# Reshaping a minibinder against a DUF3467 protein

The starting design is a 90-residue minibinder: GAELRAYEVDDGVYLVVLRVRVNEEELEELMRLAIENAREALEEGKDAFVTINQHEDEEGYVVEVRSLSTSRRLAEKFARELQEFIRRNQ

Its target is a DUF3467 domain-containing protein from unclassified Nitrospinota, possibly a single domain of it: MGKKEEPVAGELMLEISQLIEGGVYSNAANIIHSKSEFIFDFAIILPGKNAARVQSRIITNPLHAKQLLIALQNNISKYEQSFGEIKVDAAQPILKTPETMH

Folding the sequences together gives this model.
């Protein structure tokens, strides 16, 4: 039996299988909701392919999806306190295009 | 209606965002355009990340496409393709 690591304070106790321990890279995401479910498809787009390949599909409910959003936002806030702002919304336009179309 | 924005969000990092209501055929076209643009960026050795938010209601699909790219040329190309998409489909 291999070593068992102690959980870090503030984290859930997690066990991870060797099948998924290496993780998967994702450069695309598709987020879909219905009344009862949220689906997160994490996908990869590769050179030479005209399709995105879903690497992981996570299905959850709206309450849990909202808790995930809050947790991620808090984690990003801590990251930015340590390493500086992640700039995704402070913008200079690169095109003179209409903002709305009829 | 449609809402299209294209920005440089950091030095050398570009974001194109489209919010739009579409039918199923139009959604497939929009996703293809986003995927093809990201593929082209990756083939040029640039970085790309595409997120799509969507839900279906009785009128069709409500969709937001966010394309983050380190290629100015491809970001500008995508924005022009999306302008044309809007003109053809709205």
């Amino acid at each position: 039996m291999g070593k068992k690591e102690e959980p870090v304070a503030g984290e859930l106790m997690l066990e991870i299988s060797q099948l998924i321990e290496g993780g998967v890279y994702s450069n695309a995401a598709n987020i879909i909701h219905s009344k009862s479910e949220f689906i997160f498809d994490f996908a990869i787009i590769l050179p030479g392919k005209n399709a995105a390949r879903v690497q992981s599909r996570i299905i959850t409910n709206p309450l849990h999806a909202k808790q995930l959003l809050i947790a991620l936002q808090n984690n990003i806030s801590k990251y930015e306190q340590s390493f500086g702002e992640i700039k995704v919304d402070a913008a200079q336009p690169i095109l003179k295009t209409p903002e709305t179309m009829h | 209606g449609a809402e299209l924005r294209a920005y440089e969000v950091d030095d050398g990092v570009y974001l194109v965002v489209l919010r739009v209501r579409v039918n199923e055929e139009e959604l497939e076209e929009l996703m293809r355009l986003a995927i093809e643009n990201a593929r082209e960026a990756l083939e040029e050795g640039k970085d790309a990340f595409v997120t799509i938010n969507q839900h279906e209601d009785e009128e069709g699909y409500v969709v937001e496409v966010r394309s983050l790219s380190t290629s100015r040329r491809l970001a500008e190309k995508f924005a022009r393709e999306l302008q044309e998409f809007i003109r053809r489909n709205q």

The binder's third strand pairs with target residues Asn27 to His33, and its first strand runs along target Lys87 to Leu95. Its first helix rests against the target's Ile45 to Ala52 loop, and its second touches target Ile94, Leu95 and Met101. All structures and binding effects here come from computation, not experiment.

Each round makes substitutions in the incumbent, the best binder so far, and is compared with it.

## Round 1

Q: What follows from Y14F in the second strand and F49M in the third?

A: The design ranks about level, so the starting design stays. Phe14 touches target Ile94 as tyrosine did, suggesting the hydroxyl is dispensable. Met49 keeps phenylalanine's contact with target Asn27 but loses Ala28.

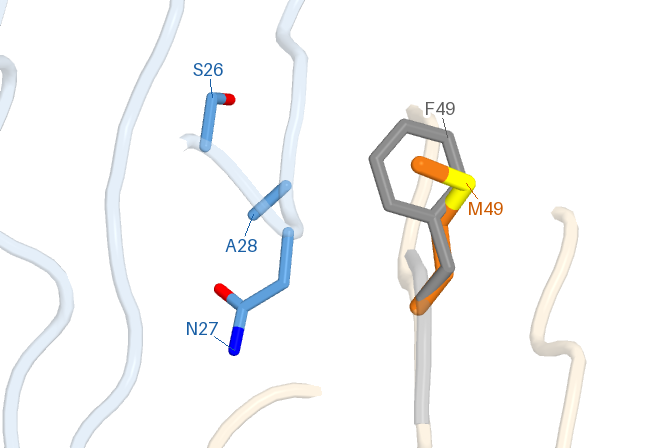
F49M beside target Ser26, Asn27 and Ala28, with the old side chain gray, the new one orange and target residues blue. Here and below, any dashes link polar atoms that lie close in one sampled model; some don't hold up in repeat predictions, and the text doesn't count them.

## Round 2

Q: How do R39A in the first helix and V50L in the third strand fare?

A: Predicted binding is stronger, and this becomes the incumbent. Arg39 hydrogen-bonded to target Lys49 and Asn50; Ala39 instead makes a backbone hydrogen bond with target Gly48, perhaps because a small side chain lets the loop approach. Leu50 keeps valine's strand pairing and adds hydrophobic contact with target Ala28 and Ile45. Either substitution could be responsible.

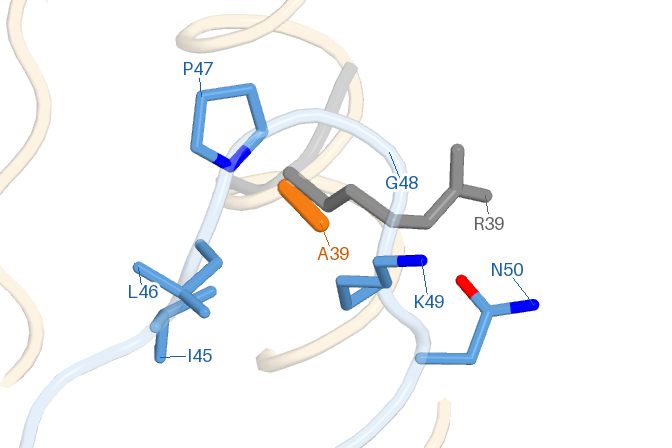
R39A beside the target loop from Ile45 to Asn50.

## Round 3

Q: What about E36R and A41H, both in the first helix?

A: The ranking holds steady and the incumbent remains. Arg36 hydrogen-bonds to target Asn50, which glutamate simply rested against, but binder Ala39 loses its hold on target Gly48, possibly offsetting that. Position 41 has no lasting target contact either way.

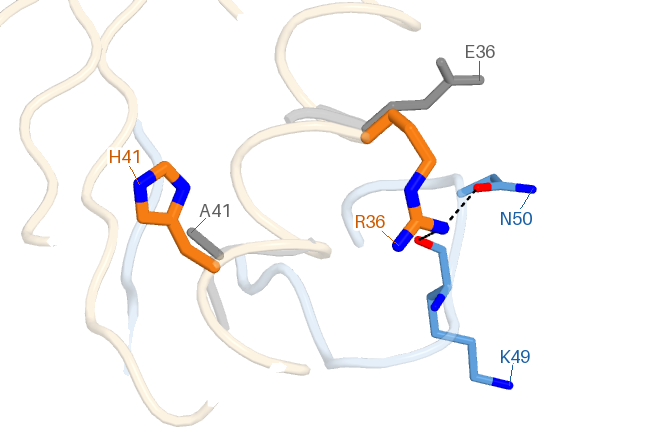
E36R and A41H, with target Lys49 and Asn50.

## Round 4

Q: How does the first helix take E36Y and A38M?

A: Predicted binding is essentially unchanged, and neither is kept. Tyr36 lies against target Asn50 as glutamate did. Met38 extends alanine's contact with target Ile45 to Asn27, while binder Leu50 loses Ile45, so the bulk may only redistribute packing.

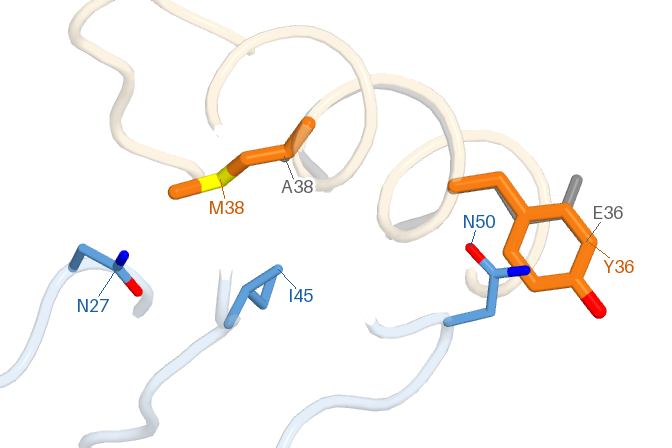
A38M and E36Y, with target Asn27, Ile45 and Asn50.

## Round 5

Q: What do A6V in the first strand and L50G in the third do?

A: They are predicted to impair binding and are dropped. Val6 adds target Leu95 to alanine's contact with Ile94, though binder Glu8 loses its pairing with target Gln92. Gly50 keeps its backbone bonds but gives up leucine's packing on target Ala28 and Ile45. That loss, and glycine's poor fit for strands, may explain the result.

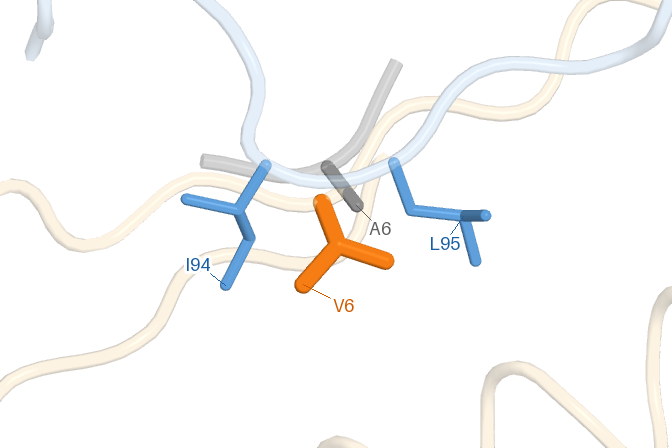
A6V beside target Ile94 and Leu95.

## Round 6

Q: What comes of L4M in the first strand and E36P in the first helix?

A: The design ranks alongside the incumbent, which stays. Neither leucine nor methionine at 4 holds the target steadily. Pro36 keeps glutamate's contact with target Asn50, so this position seems tolerant even of a residue that often strains helices.

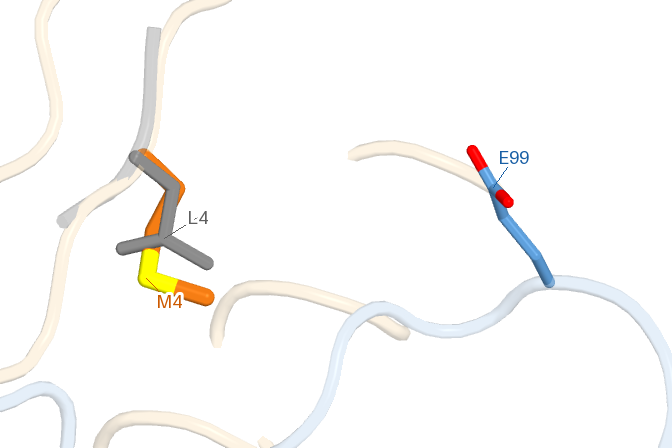
L4M, shown with target Glu99.

## Round 7

Q: How do D47K in a loop and Q54L in the third strand compare?

A: Predicted binding is weaker, so both are discarded. Lys47 loses aspartate's faint contact with target Tyr25. Leu54 keeps the pairing with target Ile31 and His33 and the packing on Ile32, but cannot make glutamine's hydrogen bond to Asn30. That is a plausible cost, even though binder Asp10 gains a salt bridge with target Lys87.

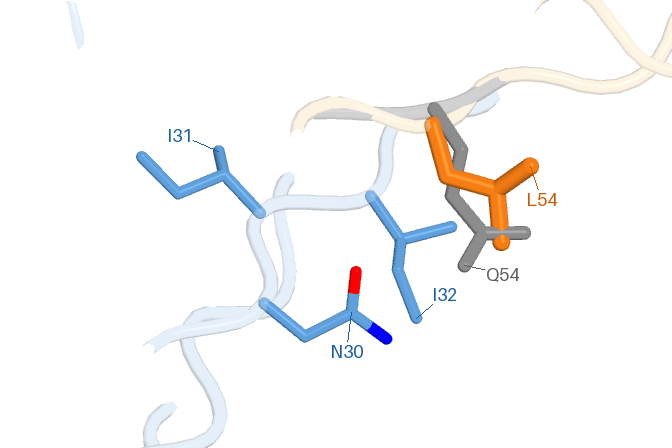
Q54L beside target Asn30, Ile31 and Ile32.

## Round 8

Q: What happens with F49Y and L50V, neighbours in the third strand?

A: The ranking barely moves, leaving the incumbent in place. Tyr49 adds target Ala28 to phenylalanine's contact with Asn27, while Val50 loses Ala28 but keeps Ile45. With valine restored at little apparent cost, Ala39 may have mattered more in round 2, though Tyr49 clouds the comparison.

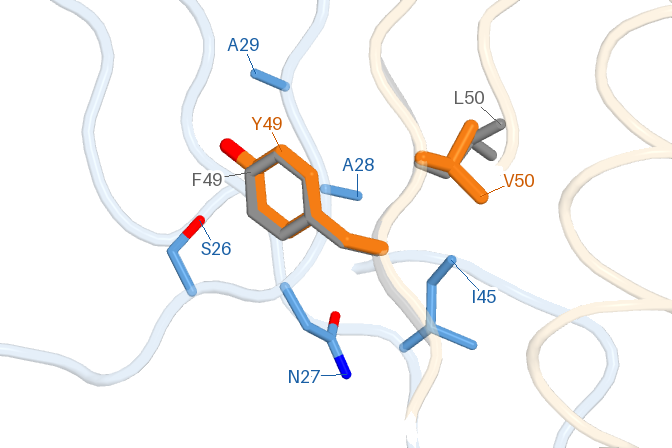
L50V and F49Y, with target Ser26 to Ala29 and Ile45.

## Round 9

Q: And F49Y combined with M31K in the first helix?

A: This pair ranks higher and is carried forward. Tyr49 rests on target Asn27 as phenylalanine did. Lys31 just reaches target Asn30, where methionine had no steady contact. Both offer polar groups to an asparagine-bearing strand, but such small contact changes leave the gain largely unexplained.

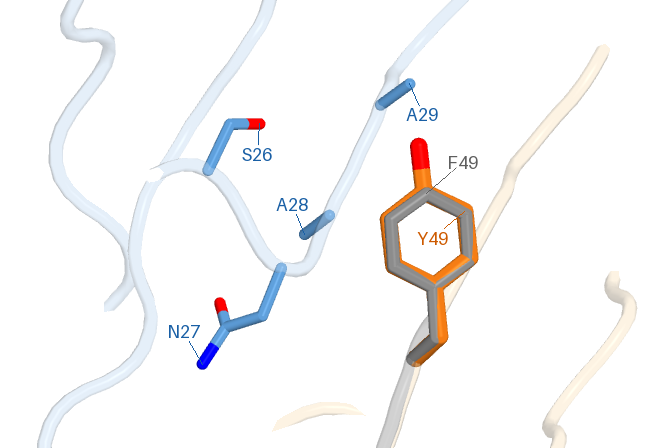
F49Y beside target Ser26 to Ala29.

## Round 10

Q: What is the effect of A38G in the first helix and Q83N in the second?

A: Predicted binding stays much the same, as does the incumbent. Without alanine's methyl group, Gly38 only grazes target Ile45. Asn83 settles on target Pro98, whereas glutamine brushed Leu95 through Pro98.

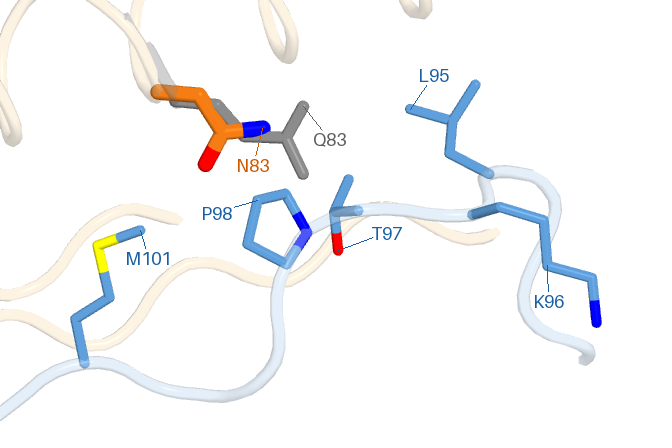
Q83N, with target Leu95 to Pro98 and Met101.

## Round 11

Q: How do A39P in the first helix and A75Q in the second turn out?

A: The design ranks far lower and is set aside. Pro39 touches target Ile45 and Lys49 but loses alanine's backbone bond to Gly48, and binder Leu50 slips off target Ile45. Proline has no backbone NH and can distort a helix, making it the likelier cause. Position 75 skims target Ile94 before and after.

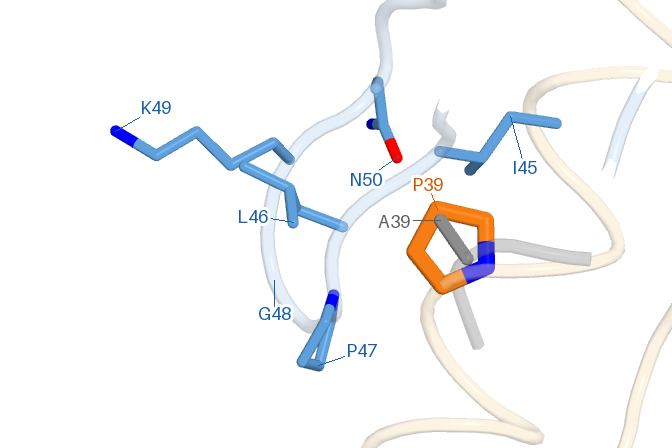
A39P beside target Ile45 to Asn50.

## Round 12

Q: What about A39V in the first helix with R80H in the second?

A: The pair is predicted to impair binding and is not kept. Val39 trades alanine's bond and packing with target Gly48 for contact with Ile45, which binder Ile35 loses. Position 80 has no steady target contact either way, so the branched valine probably crowds the loop.

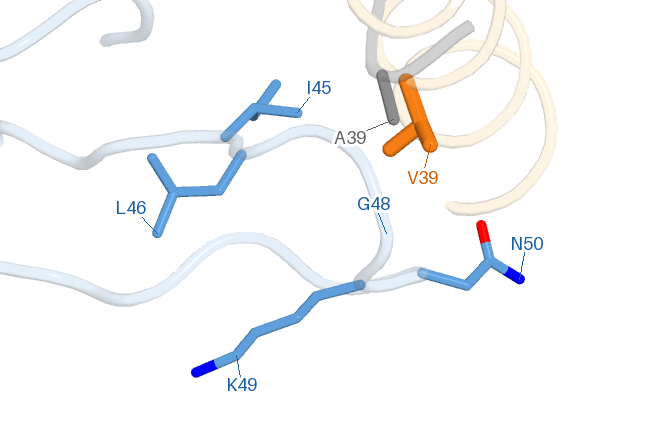
A39V, with target Ile45, Leu46, Gly48, Lys49 and Asn50.

## Round 13

Q: Where do K31L in the first helix and L50F in the third strand lead?

A: The design ranks lower, and the incumbent stands. Leu31 loses lysine's light contact with target Asn30. Phe50 retains leucine's strand pairing and its packing on target Ala28 and Ile45. The missing amine or the bulkier ring could be at fault.

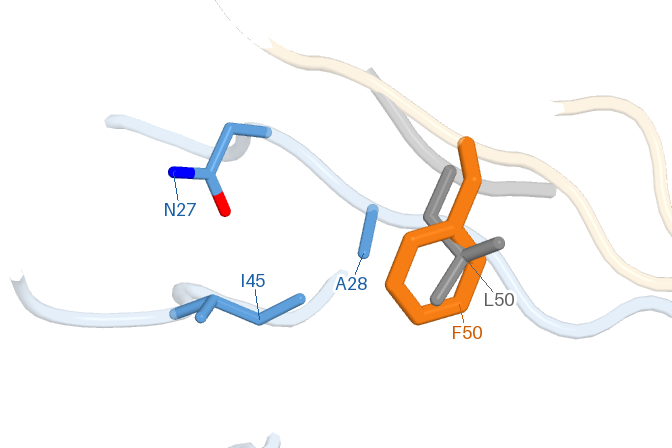
L50F beside target Asn27, Ala28 and Ile45.

## Round 14

Q: What follows from L15M in the second strand and A48V in the third?

A: They are predicted to improve binding, giving a new incumbent. Before and after, position 15 only brushes target Val88, and position 48 target Asn27. Elsewhere, binder Tyr7 gains a hydrogen bond to target Val88's backbone and contact with Asp89, while binder Glu8 pairs with target Ala91. The effect may be indirect, through a repositioned first strand.

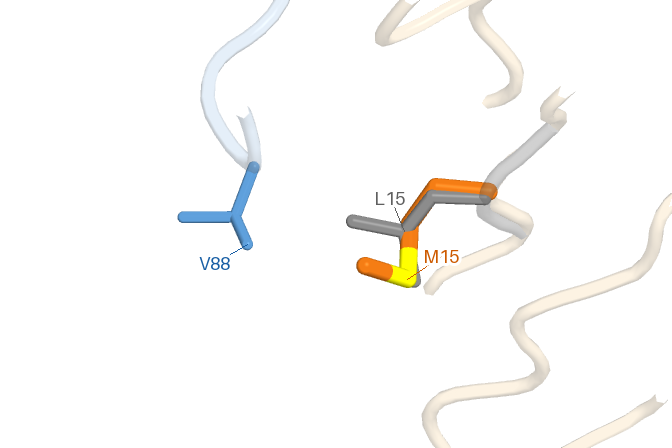
L15M beside target Val88.

## Round 15

Q: How do Y7E in the first strand and N53D in the third fare?

A: Predicted binding is weaker, and both are dropped. Glu7 keeps target Ala90 and gains Pro93, but loses tyrosine's bond to Val88 and its packing on Asp89, whose negative charge may repel glutamate. Position 53 grazes target Ile31 in both forms.

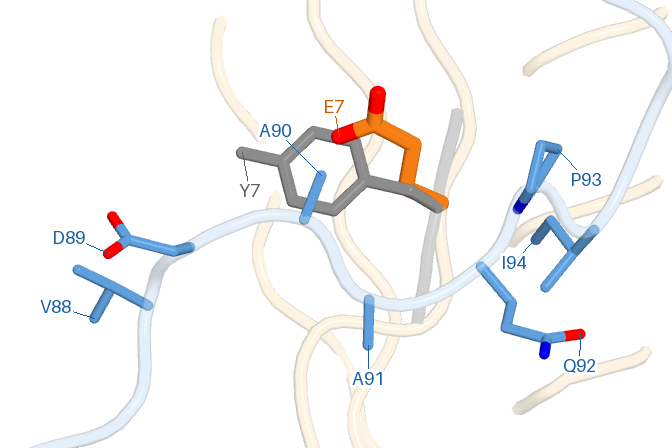
Y7E beside target Val88 to Ile94.

## Round 16

Q: What do E3D in the first strand and Q54A in the third bring?

A: The design ranks lower, so the incumbent is retained. Position 3 has no lasting target contact either way. Ala54 keeps the pairing with target Ile31 but loses glutamine's bonds to Asn30 and His33 and its packing on Ile32. Binder Lys31 and Ile52 also lose hydrogen bonds to target Asn30, suggesting that Gln54 supports a polar network.

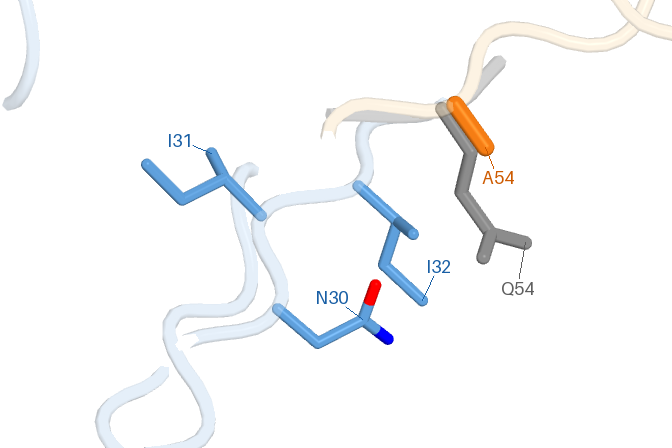
Q54A beside target Asn30, Ile31 and Ile32.

## What this target wants

The best design, from round 14, carries L15M, M31K, R39A, A48V, F49Y and V50L. It ranks far higher than the start, and its interface is confidently predicted.

Final sequence: GAELRAYEVDDGVYMVVLRVRVNEEELEELKRLAIENAAEALEEGKDVYLTINQHEDEEGYVVEVRSLSTSRRLAEKFARELQEFIRRNQ

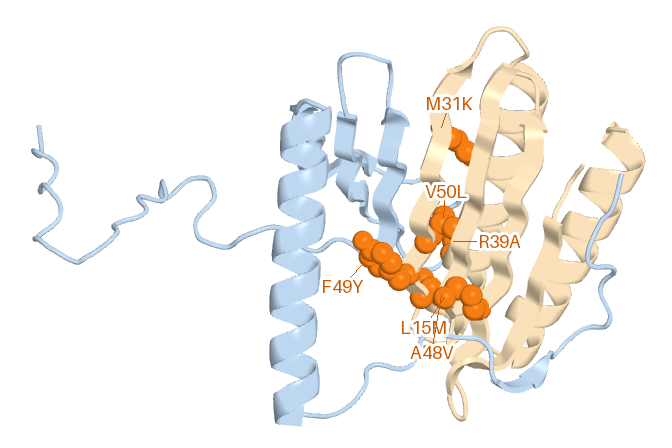
The final complex, with the target pale blue, the binder pale orange and side chains differing from the start as orange spheres.

Because substitutions came in pairs, preferences at single positions are inferences. The predictions favor strand pairing on two fronts: binder positions 50, 52 and 54 along target Asn27 to His33, and positions 6 and 8 along target Ala91 to Ile94. They favor polar partners for target Asn30, namely Gln54 and Lys31, and a tyrosine at 7 to reach target Val88 and Asp89.

Against the target's Ile45 loop, they favor a small alanine at 39, flanked by hydrophobic Ile35 and Leu42, with a medium aliphatic side chain at 50. Positions 36 and 38 appear tolerant. The choices to avoid, all found in lower-ranking designs, are proline or valine at 39, glycine or phenylalanine at 50, leucine or alanine at 54, leucine at 31 and glutamate at 7.